# Fitting a minibinder to an HPt domain

A phenylalanine stands out on this target's binding site, an aromatic ring among leucines and a valine, with acidic residues close by. The target is an HPt domain-containing protein from an Acidobacteriota bacterium, and the binder is a helical minibinder of 66 residues.

Target sequence: MRGRKTLDAQALLATVDGDKEFLRRLVDLFFESCPGYLSEMRDSIARGHREGFCKAAHALKGGLGALHADASFDPALQMERIGREGNLAEAGQLQTVLEQELELLRPALTDLAERGAG

Starting binder: SILRRLAELVKKGNGDLEDYIDVVEEAGEYVPEEDVEEAKREAKKNLAARRRAVARIYRRVREALA

That phenylalanine is the target's F22. The binder meets it and its neighbours with helices 1 and 4. Nothing here is measured in a lab: all structures and outcomes come from computational prediction. Each design is compared with the parent sequence, meaning the best one so far.

## 1. Binder position 58

Q: Does Y to F at position 58 make the binder hold the target more tightly or more loosely?

A: Much more loosely, by prediction. Y58, on helix 4, rests against target F22, while the variant has no reliable placement. Only a hydroxyl is removed, so that group may matter, although the ring contact does not explain why. The parent sequence stays.

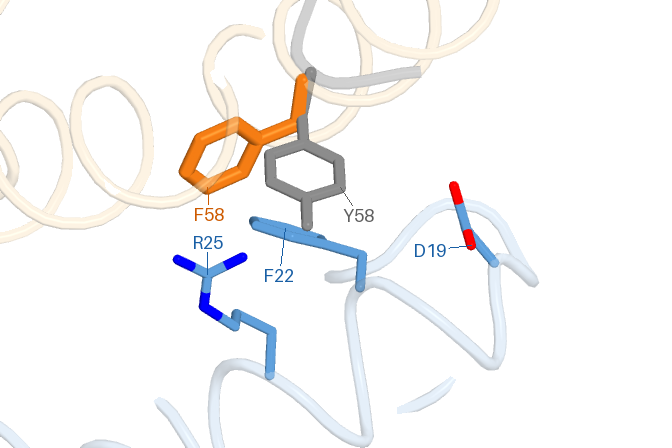
Y to F at position 58, overlaid on the parent's pose near target D19, F22 and R25, with the old side chain gray, the new one orange and target residues blue. Throughout, dashed lines are the polar contacts of just the one model drawn; a bond that most other predictions lack is treated as absent in the text.

## 2. Binder position 8

Q: How would you characterise the effect of E to D at position 8?

A: Very unfavourable: predicted binding suffers badly. Both acids only graze target L29 from helix 1, so the contacts leave the loss unexplained. Aspartate is generally a poorer helix former, which may contribute. The mutation is dropped.

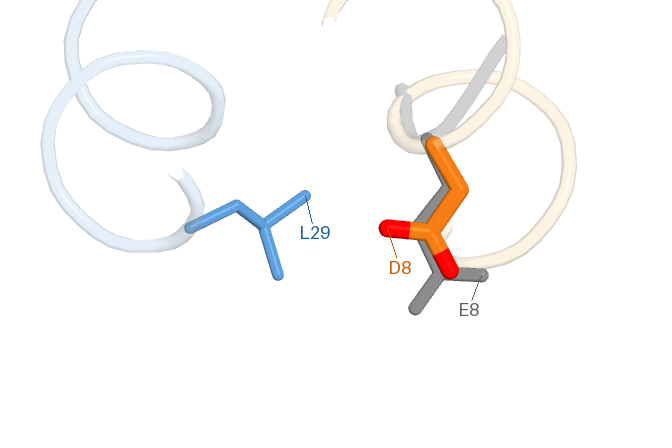
E to D at position 8, with target L29.

## 3. Binder position 55

Q: What does A to G at position 55 do to affinity?

A: It lowers predicted affinity sharply. A55, on helix 4, nestles against target V16 and F22, and the glycine version finds no dependable pose. Losing the methyl probably leaves a gap and loosens the helix. Alanine stays.

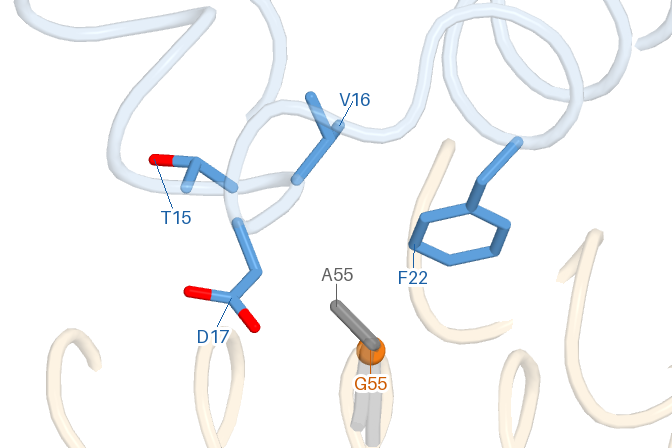
A to G at position 55, overlaid on the parent's pose near target T15, V16, D17 and F22.

## 4. Binder position 55

Q: Should A to R at position 55 be considered a downgrade?

A: Yes, a large predicted downgrade, with no convincing complex. A long, charged side chain probably cannot fit where alanine meets target V16 and F22. Together with the glycine result, this suggests a space sized for a small nonpolar group. Alanine stays again.

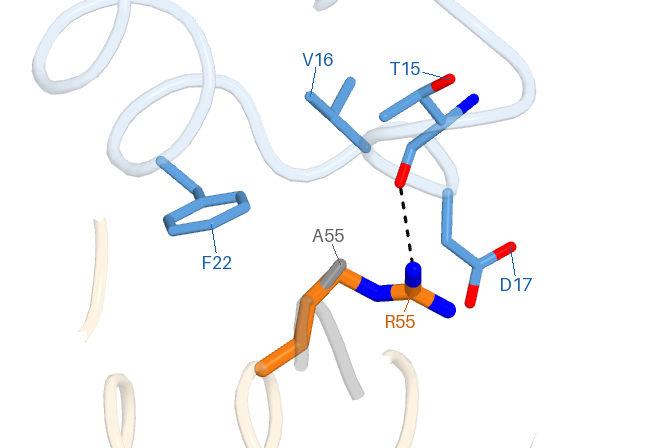
A to R at position 55, with target T15, V16, D17 and F22.

## 5. Binder positions 51 and 62

Q: Does R to W at position 51, with R to K at position 62, help, hurt or make no difference?

A: The pair is predicted to hurt greatly. On helix 4, R51 lies against target T15 and A66, while R62 forms salt bridges with target D19 and E21. The variant cannot be placed with confidence. Tryptophan's bulk or lysine's smaller charged tip could be responsible, and neither is tested alone. Both are discarded.

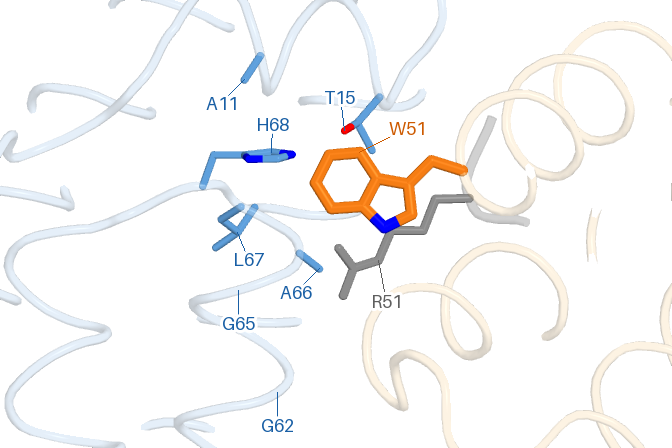
R to W at position 51, overlaid on the parent's pose near target residues including T15, G62 and A66.

## 6. Binder positions 10 and 11

Q: With V to W at position 10 and K to D at position 11, is binding tighter or looser?

A: Far looser, according to the model. On helix 1, V10 touches target F22 and L26, and tryptophan extends that reach to T15, V16 and A66. Meanwhile, K11 lies along target L29 and F30, whereas aspartate only brushes G63. Crowding by the ring or lost nonpolar packing could each be the cause. Neither mutation is kept.

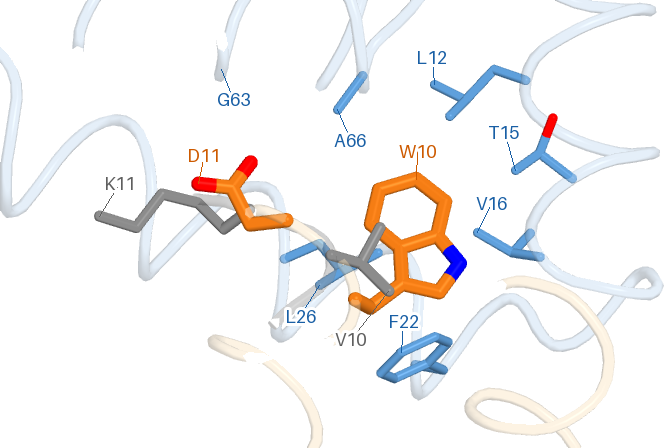
V to W at position 10 and K to D at position 11, with target residues including T15, V16, F22, L26, G63 and A66.

## 7. Binder position 62

Q: What is the effect of R to H at position 62?

A: Strongly unfavourable for predicted binding. R62 pairs with target D19 and E21, but the histidine variant settles into no trustworthy pose. Shorter and mostly uncharged, histidine probably cannot sustain those salt bridges. Arginine remains.

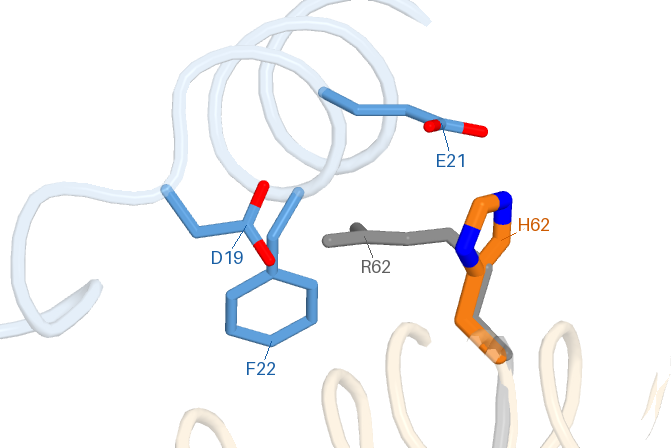
R to H at position 62, overlaid on the parent's pose near target D19, E21 and F22.

## 8. Binder positions 8 and 58

Q: What happens to affinity with E to D at position 8 and Y to L at position 58?

A: Computed affinity falls steeply. The parent's E8 skims target L29 and its Y58 meets target F22, while the variant's placement is uncertain. The aspartate is already very damaging alone, so this says little about leucine. The parent sequence stands.

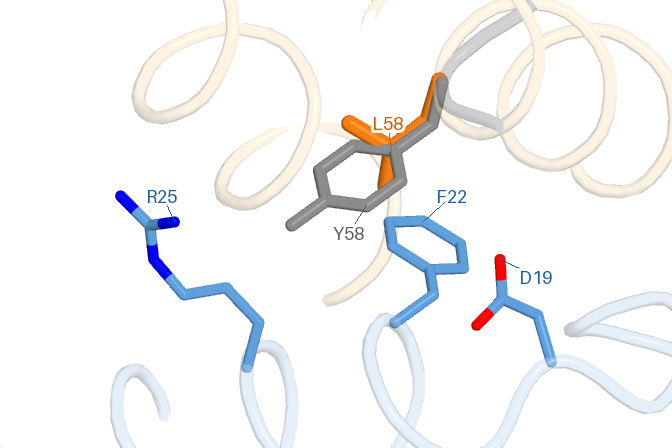
Y to L at position 58, overlaid on the parent's pose near target D19, F22 and R25.

## 9. Binder position 56

Q: Is R to H at position 56 a downgrade?

A: Yes, a predicted downgrade. R56, on helix 4, just reaches target D17, and histidine makes no lasting contact. Binder R51 also loses its hold on target T15. Even a peripheral positive charge may be useful beside this acidic loop, and arginine is retained.

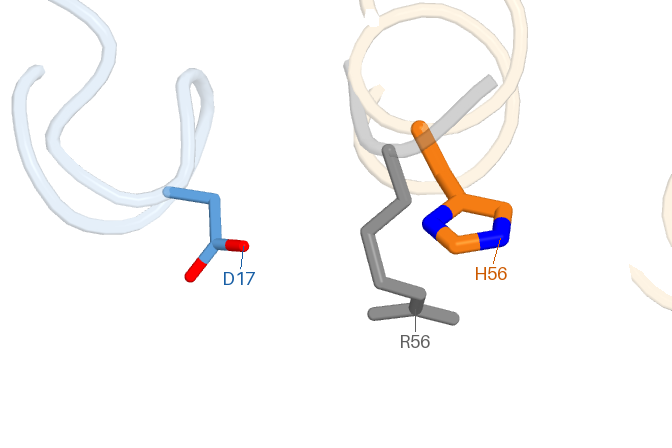
R to H at position 56, with target D17.

## 10. Binder position 51

Q: How does R to L at position 51 rate: helpful, harmful or neutral?

A: Very harmful in the prediction. Arginine sits against target T15 and A66, but with leucine no reliable pose emerges. A nonpolar side chain alone seems insufficient, perhaps because this spot needs reach or a polar tip. Leucine is rejected.

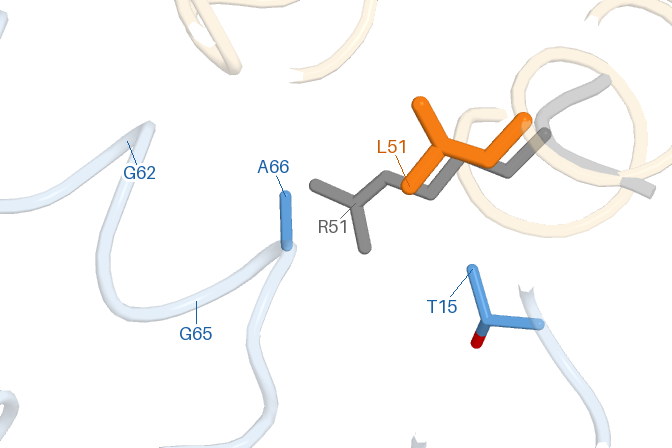
R to L at position 51, with target T15, G62, G65 and A66.

## 11. Binder position 51

Q: Does R to T at position 51 tighten or loosen binding?

A: It is expected to loosen binding greatly, and the pose again becomes uncertain. Threonine is polar, but probably too short to replace arginine against target T15 and A66. Its branched shape also suits helices less well. Arginine stays.

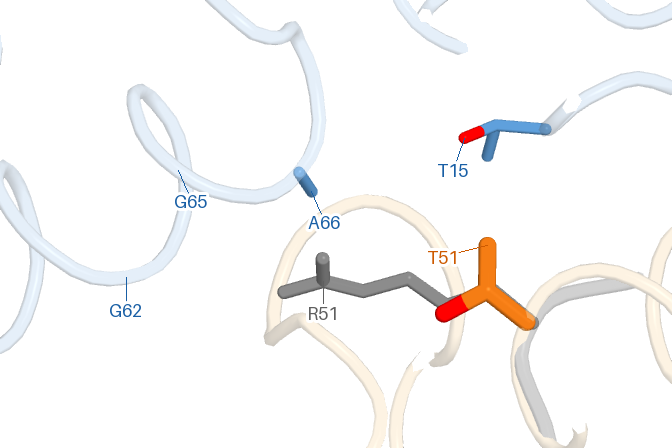
R to T at position 51, overlaid on the parent's pose near target T15, G62, G65 and A66.

## 12. Binder positions 12 and 23

Q: How would you describe the effect of K to N at position 12 with V to L at position 23?

A: Favourable: predicted binding improves. K12, at the end of helix 1, grazes target G62 and G63, and asparagine adds only a light touch on A59. Position 23, on helix 2, has no steady contact with the target before or after. These contacts do not explain the gain, and neither mutation can be credited alone. Both enter the new parent sequence.

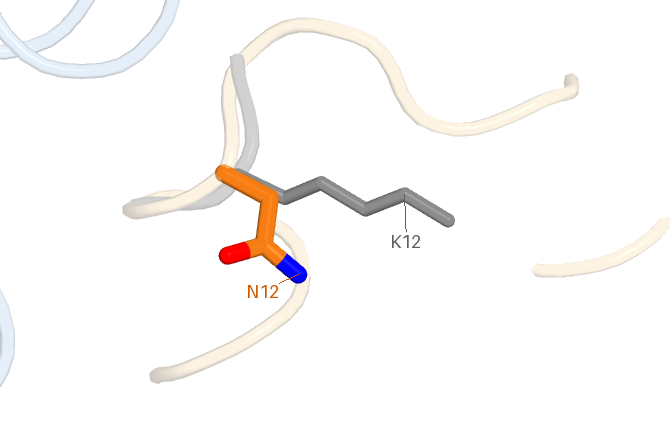
K to N at position 12, with no target residue close enough to be drawn.

## 13. Binder position 11

Q: What does K to V at position 11 do to affinity?

A: It raises predicted affinity. Lysine lies against target L29 and F30, and valine keeps both while adding L26 and L67. A compact, uncharged side chain plausibly suits this hydrophobic patch better.

The surroundings shift too. Binder N12 gains hydrogen bonds to target S33 and Y37, and binder R51 gains one to the backbone of target G62. Binder E8, V10 and R51 lose contact with target L29, F22 and T15, respectively. This design becomes the parent sequence.

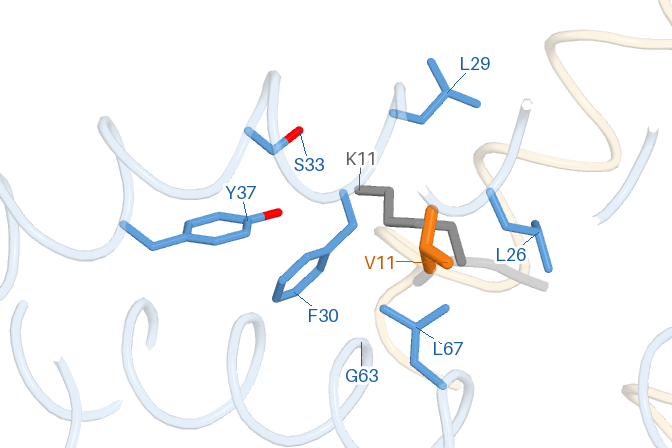
K to V at position 11, with target residues including L26, L29, F30, S33, Y37 and L67.

## 14. Binder position 51

Q: Would R to Q at position 51 count as a downgrade?

A: Yes, the model predicts a downgrade. Glutamine touches target T15 but gives up arginine's contact with A66 and its hydrogen bond to the G62 backbone. Binder N12 also loses its bond to target Y37. New contacts from binder E8 to target L29 and binder R52 to target A14 do not compensate. As with leucine and threonine, arginine's length and charged tip appear hard to replace, so it stays.

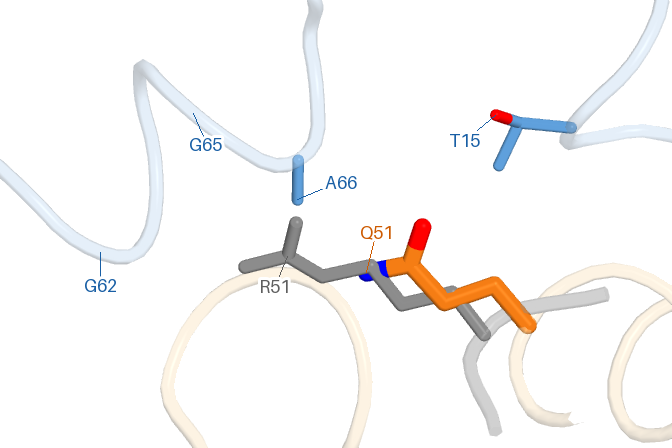
R to Q at position 51, with target T15, G62, G65 and A66.

## 15. Binder position 7

Q: Does A to R at position 7 help, hurt or leave things unchanged?

A: It hurts predicted binding severely. In the current parent, A7 on helix 1 sits against target R25, and the variant has no credible pose. Arginine would probably crowd this spot and bring like charges together. Alanine is kept.

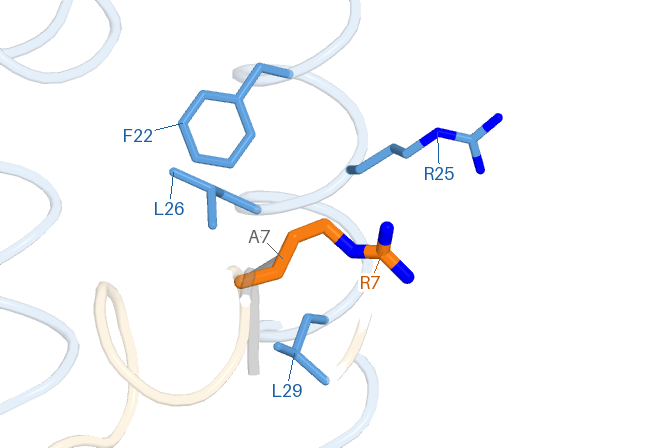
A to R at position 7, with target F22, R25, L26 and L29.

## 16. Binder positions 1 and 4

Q: Do S to L at position 1 and R to K at position 4 give tighter or looser binding?

A: Looser, by prediction. Neither residue at position 1 steadily contacts the target. R4, on helix 1, forms a salt bridge with target E32, whereas lysine rests on L29 instead. The lost bridge is a plausible cause, though the mutations are not separated. Neither is adopted.

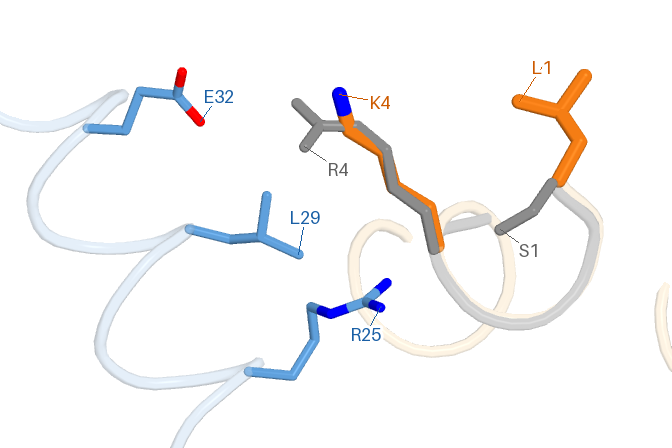
R to K at position 4 and S to L at position 1, with target R25, L29 and E32.

## What this target wants

The best sequence is design 13, carrying K to V at position 11, K to N at position 12 and V to L at position 23. Its predicted binding is far better than the starting binder's, and its interface is modelled with confidence.

Best binder: SILRRLAELVVNGNGDLEDYIDLVEEAGEYVPEEDVEEAKREAKKNLAARRRAVARIYRRVREALA

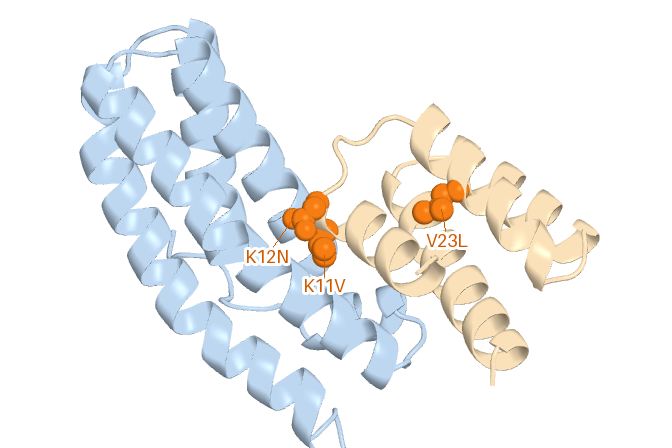
The whole final complex, with the target pale blue, the binder pale orange and side chains that differ from the start as orange spheres.

On binder helix 1, the predictions favor a compact hydrophobic residue at position 11, against target L26, L29, F30 and L67. Beside it, V10 meets target L26 and the polar N12 bonds to target S33 and Y37. Position 7 appears to need a small side chain next to target R25, while R4 pairs with target E32.

On helix 4, they favor alanine at position 55 and tyrosine at position 58, both against target F22. Position 51 prefers arginine, which reaches the backbone of target G62. Binder R59 and R62 supply positive charge for target D17, D19 and E21, with R56 apparently helping from the edge.

The predictions argue against arginine at binder positions 7 and 55, glycine at 55, phenylalanine at 58, aspartate at 8, and shorter, uncharged replacements for the arginines at 51, 56 and 62.